Designing a minibinder for internal virion protein A

The target is internal virion protein A, or possibly one domain of it. Its binding site spans strands rich in aromatic residues, along with nearby loops and helices.

Target sequence: MILTATTPDMLEETVRYISPNDLEEFNKMQAGRDLKATLLKSLGPTSMSIIHNGRVLASGGSNECLWFVTTRWVDTLTPKERVQMLRLLKGHLEVCRATMPADQLSNFVYEHNQPHRRLLDALGARYGFYQEYSPAGFPFRQFWL

Starting binder, 63 residues in three helices: GMSLREQLKKAIRRYRKTGDYAEFEAAFRRIKAANGVTDEEFEAELQAAIKETMAEWFRTKGR

Modelled complex:
């Protein structure tokens, strides 16, 4: 399992196999967006993907805000592999904290995206005091890592 | 001077950068006291400011 710079092909795989909960969050954030176009627009020097057994588990980055999406391949991980993935993410987060402004390690999470919220909890996220409604009219909450 | 709406939006934008609720709460209490509005008027302006700054965030930063 490795963390590596994101390529366009990795983003294509991320879009193709995106986890249902993250697709739901994307759609409930703002209507009428193309997922592939949005993620390609987010691709930049901070973009990283987690690769395991030839599959993309997750892709993310931090330009003006933190973005992160998982694929359905995360559902195939053993408990040991889940710990390994979390360890990679924690290590990378420490690098981000040392090299980026704190406001770039923040975004909004859909209140009912439980897998995403569980991951954020494991990474030590702080949450906003109140929920806010997205442009599409759904409840989100700000987090800071 | 800045309107009540713009004062609230400035405080919300700072909160979104810092995540410091104690600072944010202190700021909105000072804004309310300084503007001499009813609780109802203040709440309405606050909700509008939250909605407007949320729209700004997703236009400029959202993924």

All structures and effects on binding here are computed estimates, not measured results. Each mutant is made from the parent sequence, the best binder so far, and compared with it.

Problem: Is R16W/K61W a stronger or weaker binder than the parent sequence?

Solution: Far weaker, by prediction. Binder R16, in helix 1, packs against target F108 and Q142 and forms a salt bridge with E132, while binder K61 meets target E64. The mutant has no reliable placement, so contacts cannot show which tryptophan is responsible.

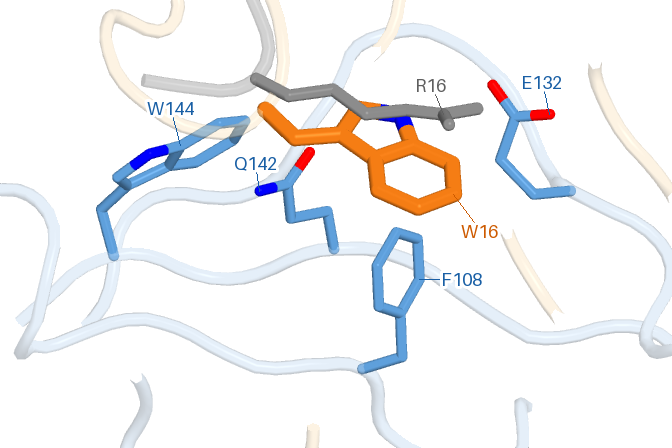
R16W is shown with the old side chain gray, the new one orange and target F108, E132, Q142 and W144 blue. Dashes in these pictures mark polar contacts in a single prediction; the discussion ignores those that don't recur across predictions.

Problem: Does Y15W/K61M make the association less stable?

Solution: Yes, it is predicted to be less stable. Binder Y15, in helix 1, hydrogen-bonds to the target's F129 backbone and lies against Y130 and W144. Tryptophan, which has no hydroxyl, touches target G128 and W144 but loses that bond. Binder M61 still meets target E64, making position 15 the likelier cause.

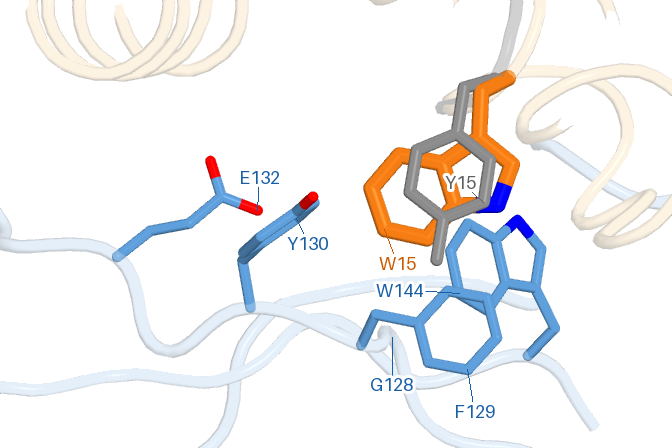
Y15W is shown with target G128, F129, Y130 and W144.

Problem: Is there any binding benefit from Y15L/R16V?

Solution: None. It is a large predicted liability, with no dependable bound structure. These smaller aliphatic side chains can supply neither the tyrosine's hydrogen bond nor the arginine's salt bridge, though their separate effects are unknown.

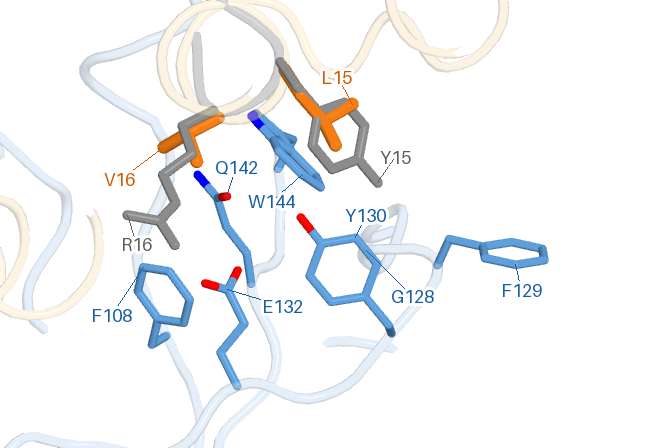
Y15L/R16V is laid onto the parent's pose beside target F108, F129, E132 and W144.

Problem: Were the binder to carry Y15I/K17Q, how would it fare?

Solution: Worse, the model suggests. Binder I15 only grazes target W144, giving up F129 and Y130, and binder Q17 merely brushes target D103, where lysine packs. New contacts from binder Y21 to target G128 and W144 apparently do not compensate.

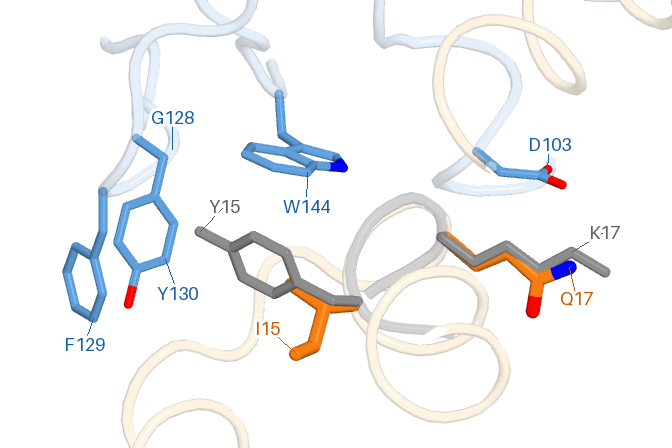
Y15I/K17Q is shown with target D103, F129, Y130 and W144.

Problem: Does G19L/W57V bind more strongly or more weakly?

Solution: Much more weakly in the prediction, which settles on no clear pose. Binder G19, in a loop, hydrogen-bonds through its backbone to target R126, and binder W57, in helix 3, covers target C65 and F108. Leucine may strain the loop, and valine may leave a gap.

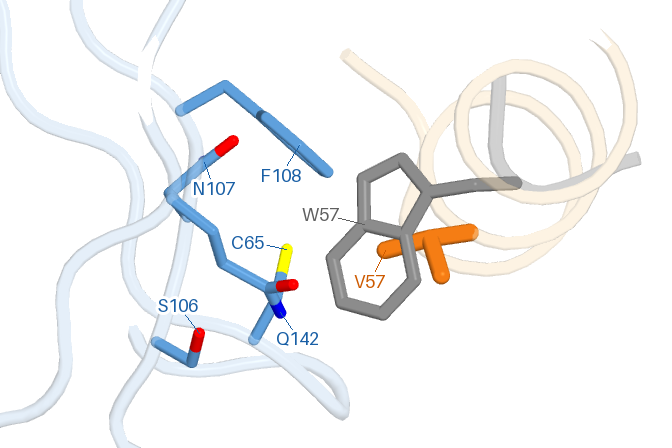
W57V is shown with target C65, N107 and F108.

Problem: Does S3T/F28L destabilize the complex?

Solution: No, the modelled complex becomes more stable, and this mutant is the new parent sequence. Neither position 3, near the binder's N terminus, nor 28, in helix 2, steadily touches the target before or after. Binder M54 gains contact with target S134, hinting at an indirect effect, but the cause is unclear.

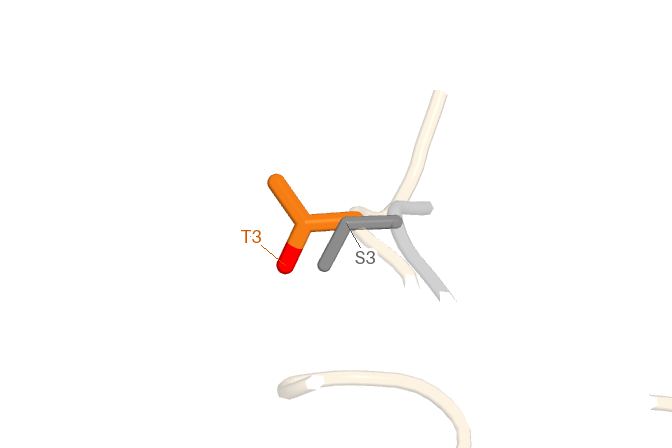
S3T is shown with no target residue close enough to draw.

Problem: Does F58R/K61F offer any benefit?

Solution: No, predicted binding suffers greatly. In helix 3, binder R58 keeps the phenylalanine's contact with target M29, while binder F61 keeps target E64 and adds C65 and W67. These contacts do not explain the drop, though a charge beside methionine may be costly.

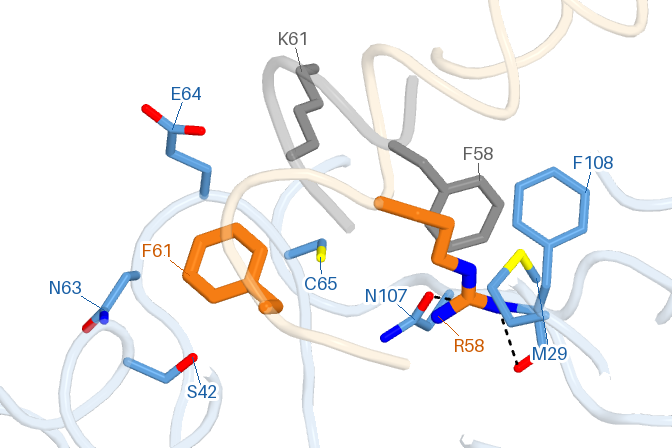
F58R/K61F is shown with target M29, E64, C65 and F108.

Problem: How would W57I/F58M fare against the parent sequence?

Solution: It is expected to do far worse. Binder W57 rests on target S106 and F108, whereas isoleucine reaches only F108. Binder M58 keeps target M29 and adds Q30 and P135, but binder M54 and R63 lose target S134 and W67, respectively. Losing the broad indole ring plausibly contributes.

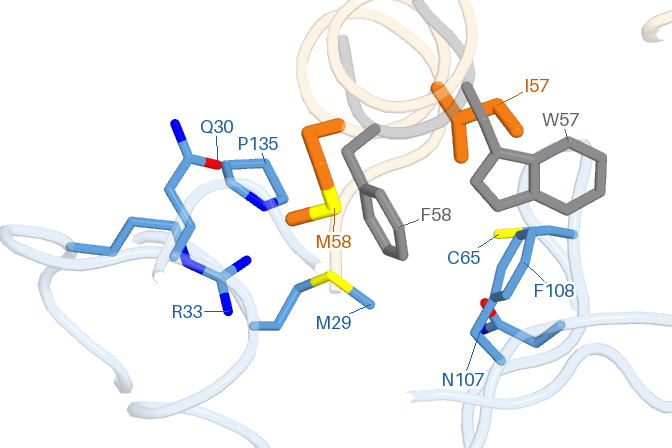
W57I/F58M is shown with target M29, Q30, F108 and P135.

Problem: Is R16L/F58V stronger or weaker than the parent sequence?

Solution: Far weaker, as computed. Leucine cannot form the arginine's salt bridge to target E132, and valine shrinks the side chain facing target M29. Without a trustworthy pose, neither change can be singled out.

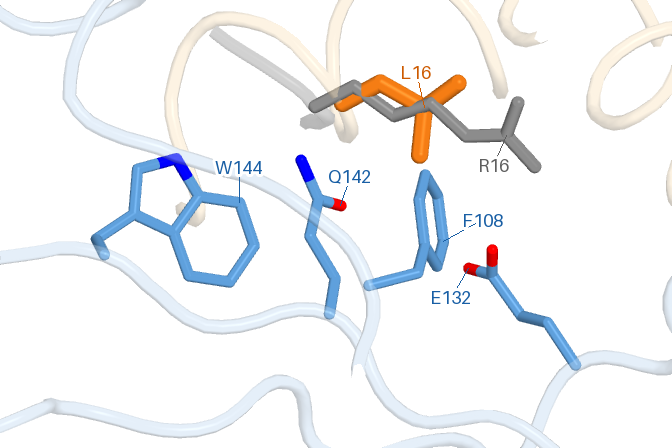
R16L is shown with target F108, E132, Q142 and W144.

Problem: Does Y15F/Y21W loosen the association?

Solution: Yes, the predicted association is less stable. Binder W21, in helix 2, lies against target F129 and Y130 as tyrosine does. Binder F15 keeps target W144 but loses the F129 hydrogen bond and Y130 packing, suggesting that the missing hydroxyl matters.

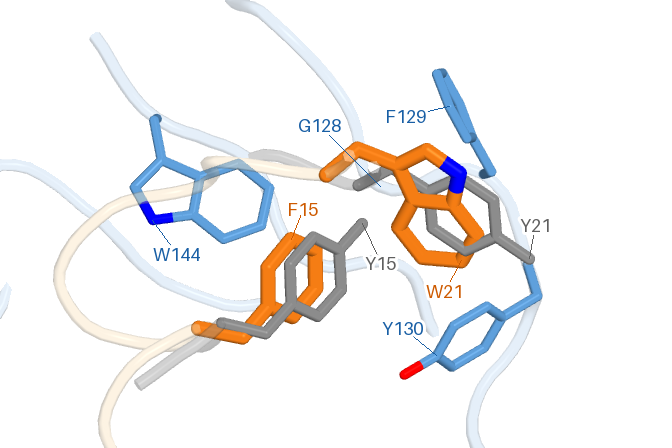
Y15F/Y21W is shown with target F129, Y130 and W144.

Problem: Is anything gained from R16L/G62F?

Solution: No, the predicted loss is large, and the binder's placement is uncertain. The charge facing target E132 goes, and a bulky ring replaces a loop glycine that skims target C65, possibly hindering the binder's tail.

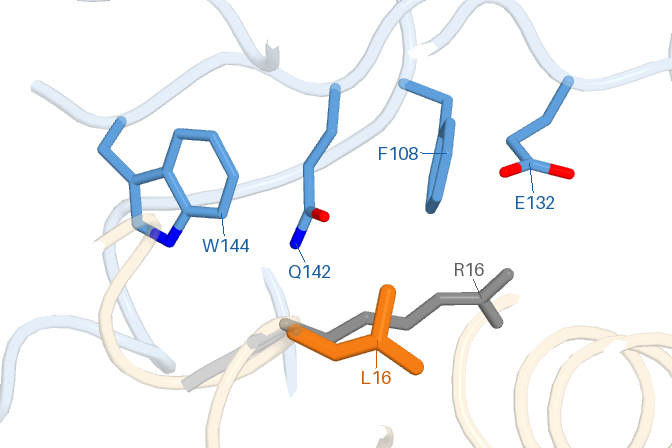
R16L is shown among target F108, E132, Q142 and W144.

Problem: Were the binder to carry Y21I/R63V, how would it compare?

Solution: It is predicted to be on par with the parent sequence, which is kept. Binder I21 still meets target F129 and Y130, so a ring seems unnecessary there. At the binder's end, V63 keeps target W67 but loses the hydrogen bond to S42. A new bond from binder E25 to target Y130 may offset that.

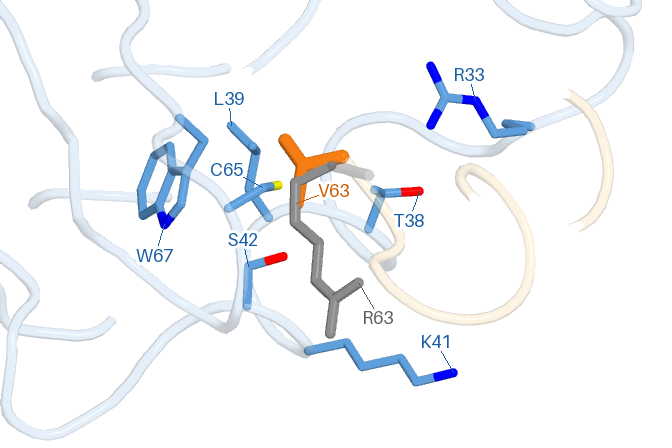
R63V is shown with target T38, S42 and W67.

Problem: Is R16L/F24H a stronger or weaker binder?

Solution: Weaker, by prediction. Binder L16 retains backbone hydrogen bonds to target Q142 and W144 but loses both the E132 salt bridge and the packing against Q142. Binder H24, in helix 2, keeps phenylalanine's contact with target Y130 and adds a hydrogen bond, apparently too little to compensate.

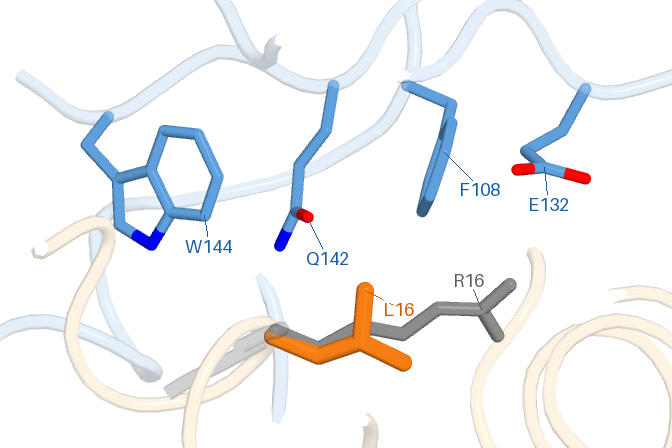
R16L is shown beside target F108, E132, Q142 and W144.

Problem: Does G19D/F24M make the complex less stable?

Solution: Yes, far less stable in the model. Binder D19 gains a salt bridge with target R126 and binder M24 still touches target Y130, but binder Y15 loses its own contact with Y130. Perhaps the loop needs glycine's flexibility more than an added charge pair.

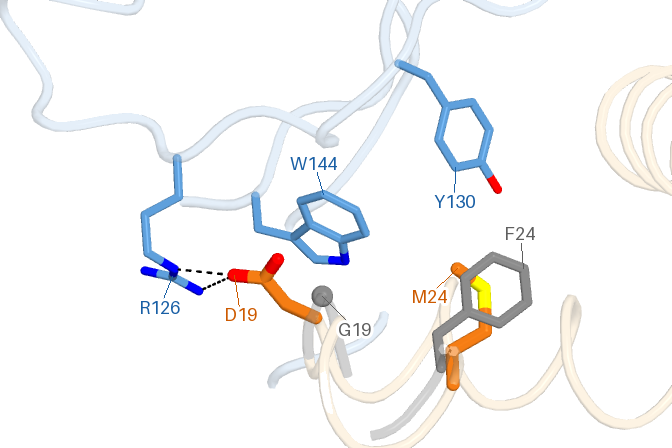
G19D/F24M is shown with target R126, Y130 and W144.

Problem: Is there any benefit from F24H/I50H?

Solution: Yes, a predicted benefit, and this becomes the parent sequence. Both histidines preserve packing against target Y130. Binder H24 also hydrogen-bonds to it, and binder H50, in helix 3, bonds to target E132, which isoleucine only touches. Polar rings seem to suit these polar partners, though neither mutation is tested alone.

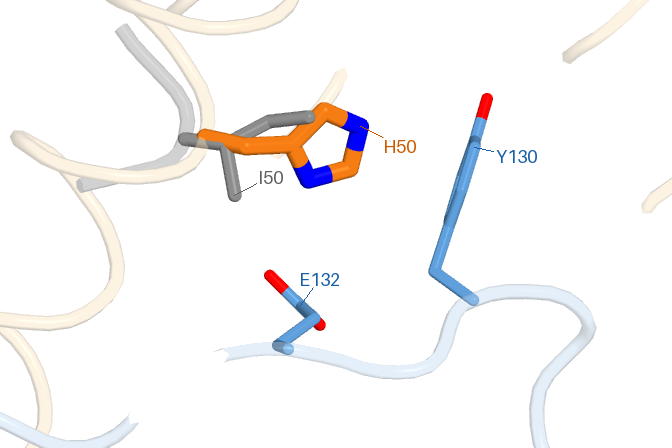
I50H is shown with target Y130 and E132.

Problem: How would a binder carrying R16I/F58V fare?

Solution: Better, by prediction, so both mutations join the parent sequence. Binder I16 gives up the salt bridge but keeps the backbone bonds and, unlike the modelled leucine, packs against target F108 and Q142. Binder V58 retains target M29 and P135, trading F108 and S134 for Q30. Fit may matter more than charge at 16, although the earlier R16L/F58V mutant also lacks both histidines.

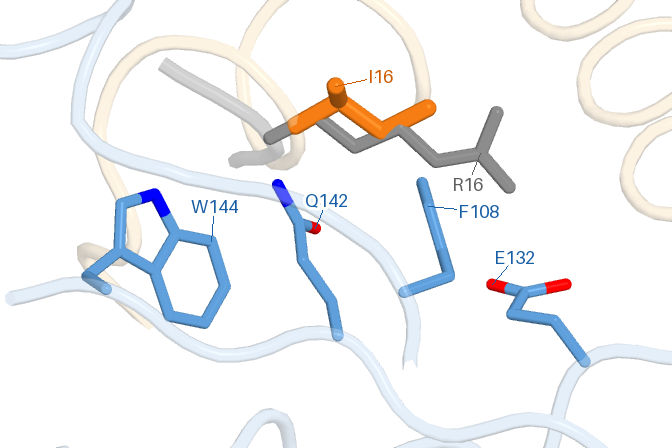
R16I is shown with target F108, E132, Q142 and W144.

Problem: Does Y15E/I16E strengthen or weaken binding?

Solution: It greatly weakens predicted binding. Binder E15 hardly reaches target F129, losing the tyrosine's bond and aromatic packing. Binder E16 loses isoleucine's packing and sits near target E132, where the like charges probably repel.

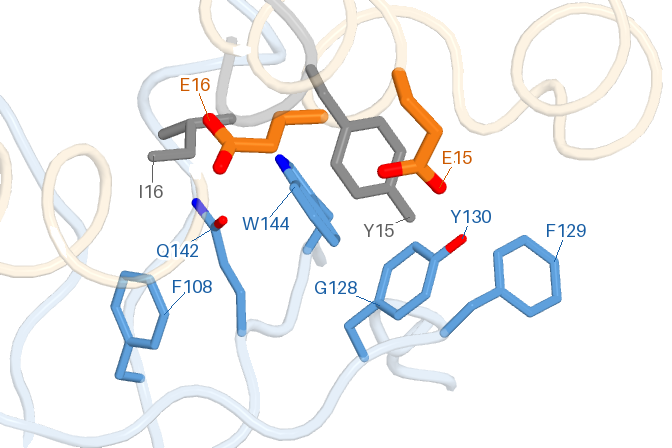
Y15E/I16E is shown with target F108, F129, Q142 and W144.

Problem: Does Y15F/A55Q reduce the stability of the association?

Solution: Yes, predicted stability falls sharply. Binder Q55, in helix 3, meets target P135 more fully than alanine does, but binder F15 loses the bond to target F129 and scarcely touches W144. Binder H24 also loses its bond to target Y130, so the tyrosine hydroxyl may help position this whole patch.

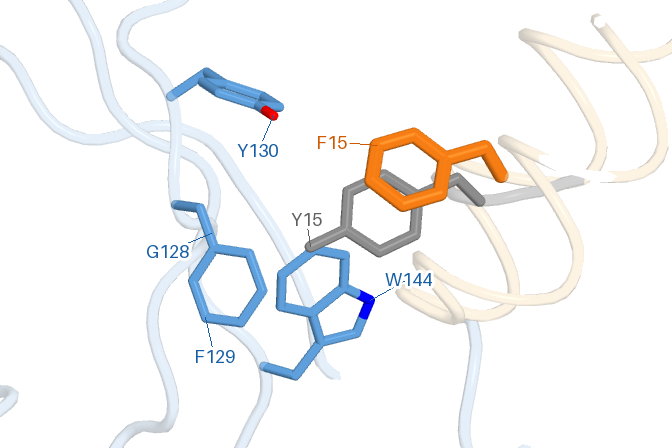
Y15F is shown with target F129, Y130 and W144.

The best design carries S3T/R16I/F24H/F28L/I50H/F58V. It has a confidently modelled interface and is predicted to bind far better than the starting binder.

Final sequence: GMTLREQLKKAIRRYIKTGDYAEHEAALRRIKAANGVTDEEFEAELQAAHKETMAEWVRTKGR

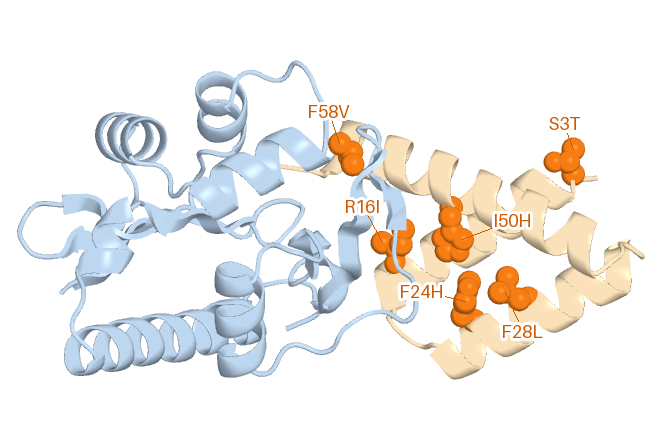
The final complex shows the target pale blue, the binder pale orange and side chains that differ from the start as orange spheres.

For this target, the predictions favor tyrosine at binder position 15, bonded to the target's F129 backbone and packed against Y130 and W144. At 16 they favor a side chain that fits target F108 and Q142, such as isoleucine, with its backbone bonded to Q142 and W144. They also favor paired histidines at 24 and 50 for target Y130 and E132, and a hydrophobic helix 3 face of binder M54, W57 and V58 over target M29, F108 and P135. Binder positions 21 and 63 appear more tolerant.

Because the mutations come in pairs, individual effects remain inferences. Within that limit, the predictions argue against replacing binder Y15 or G19, shrinking W57, or placing an acid at 16 or arginine at 58.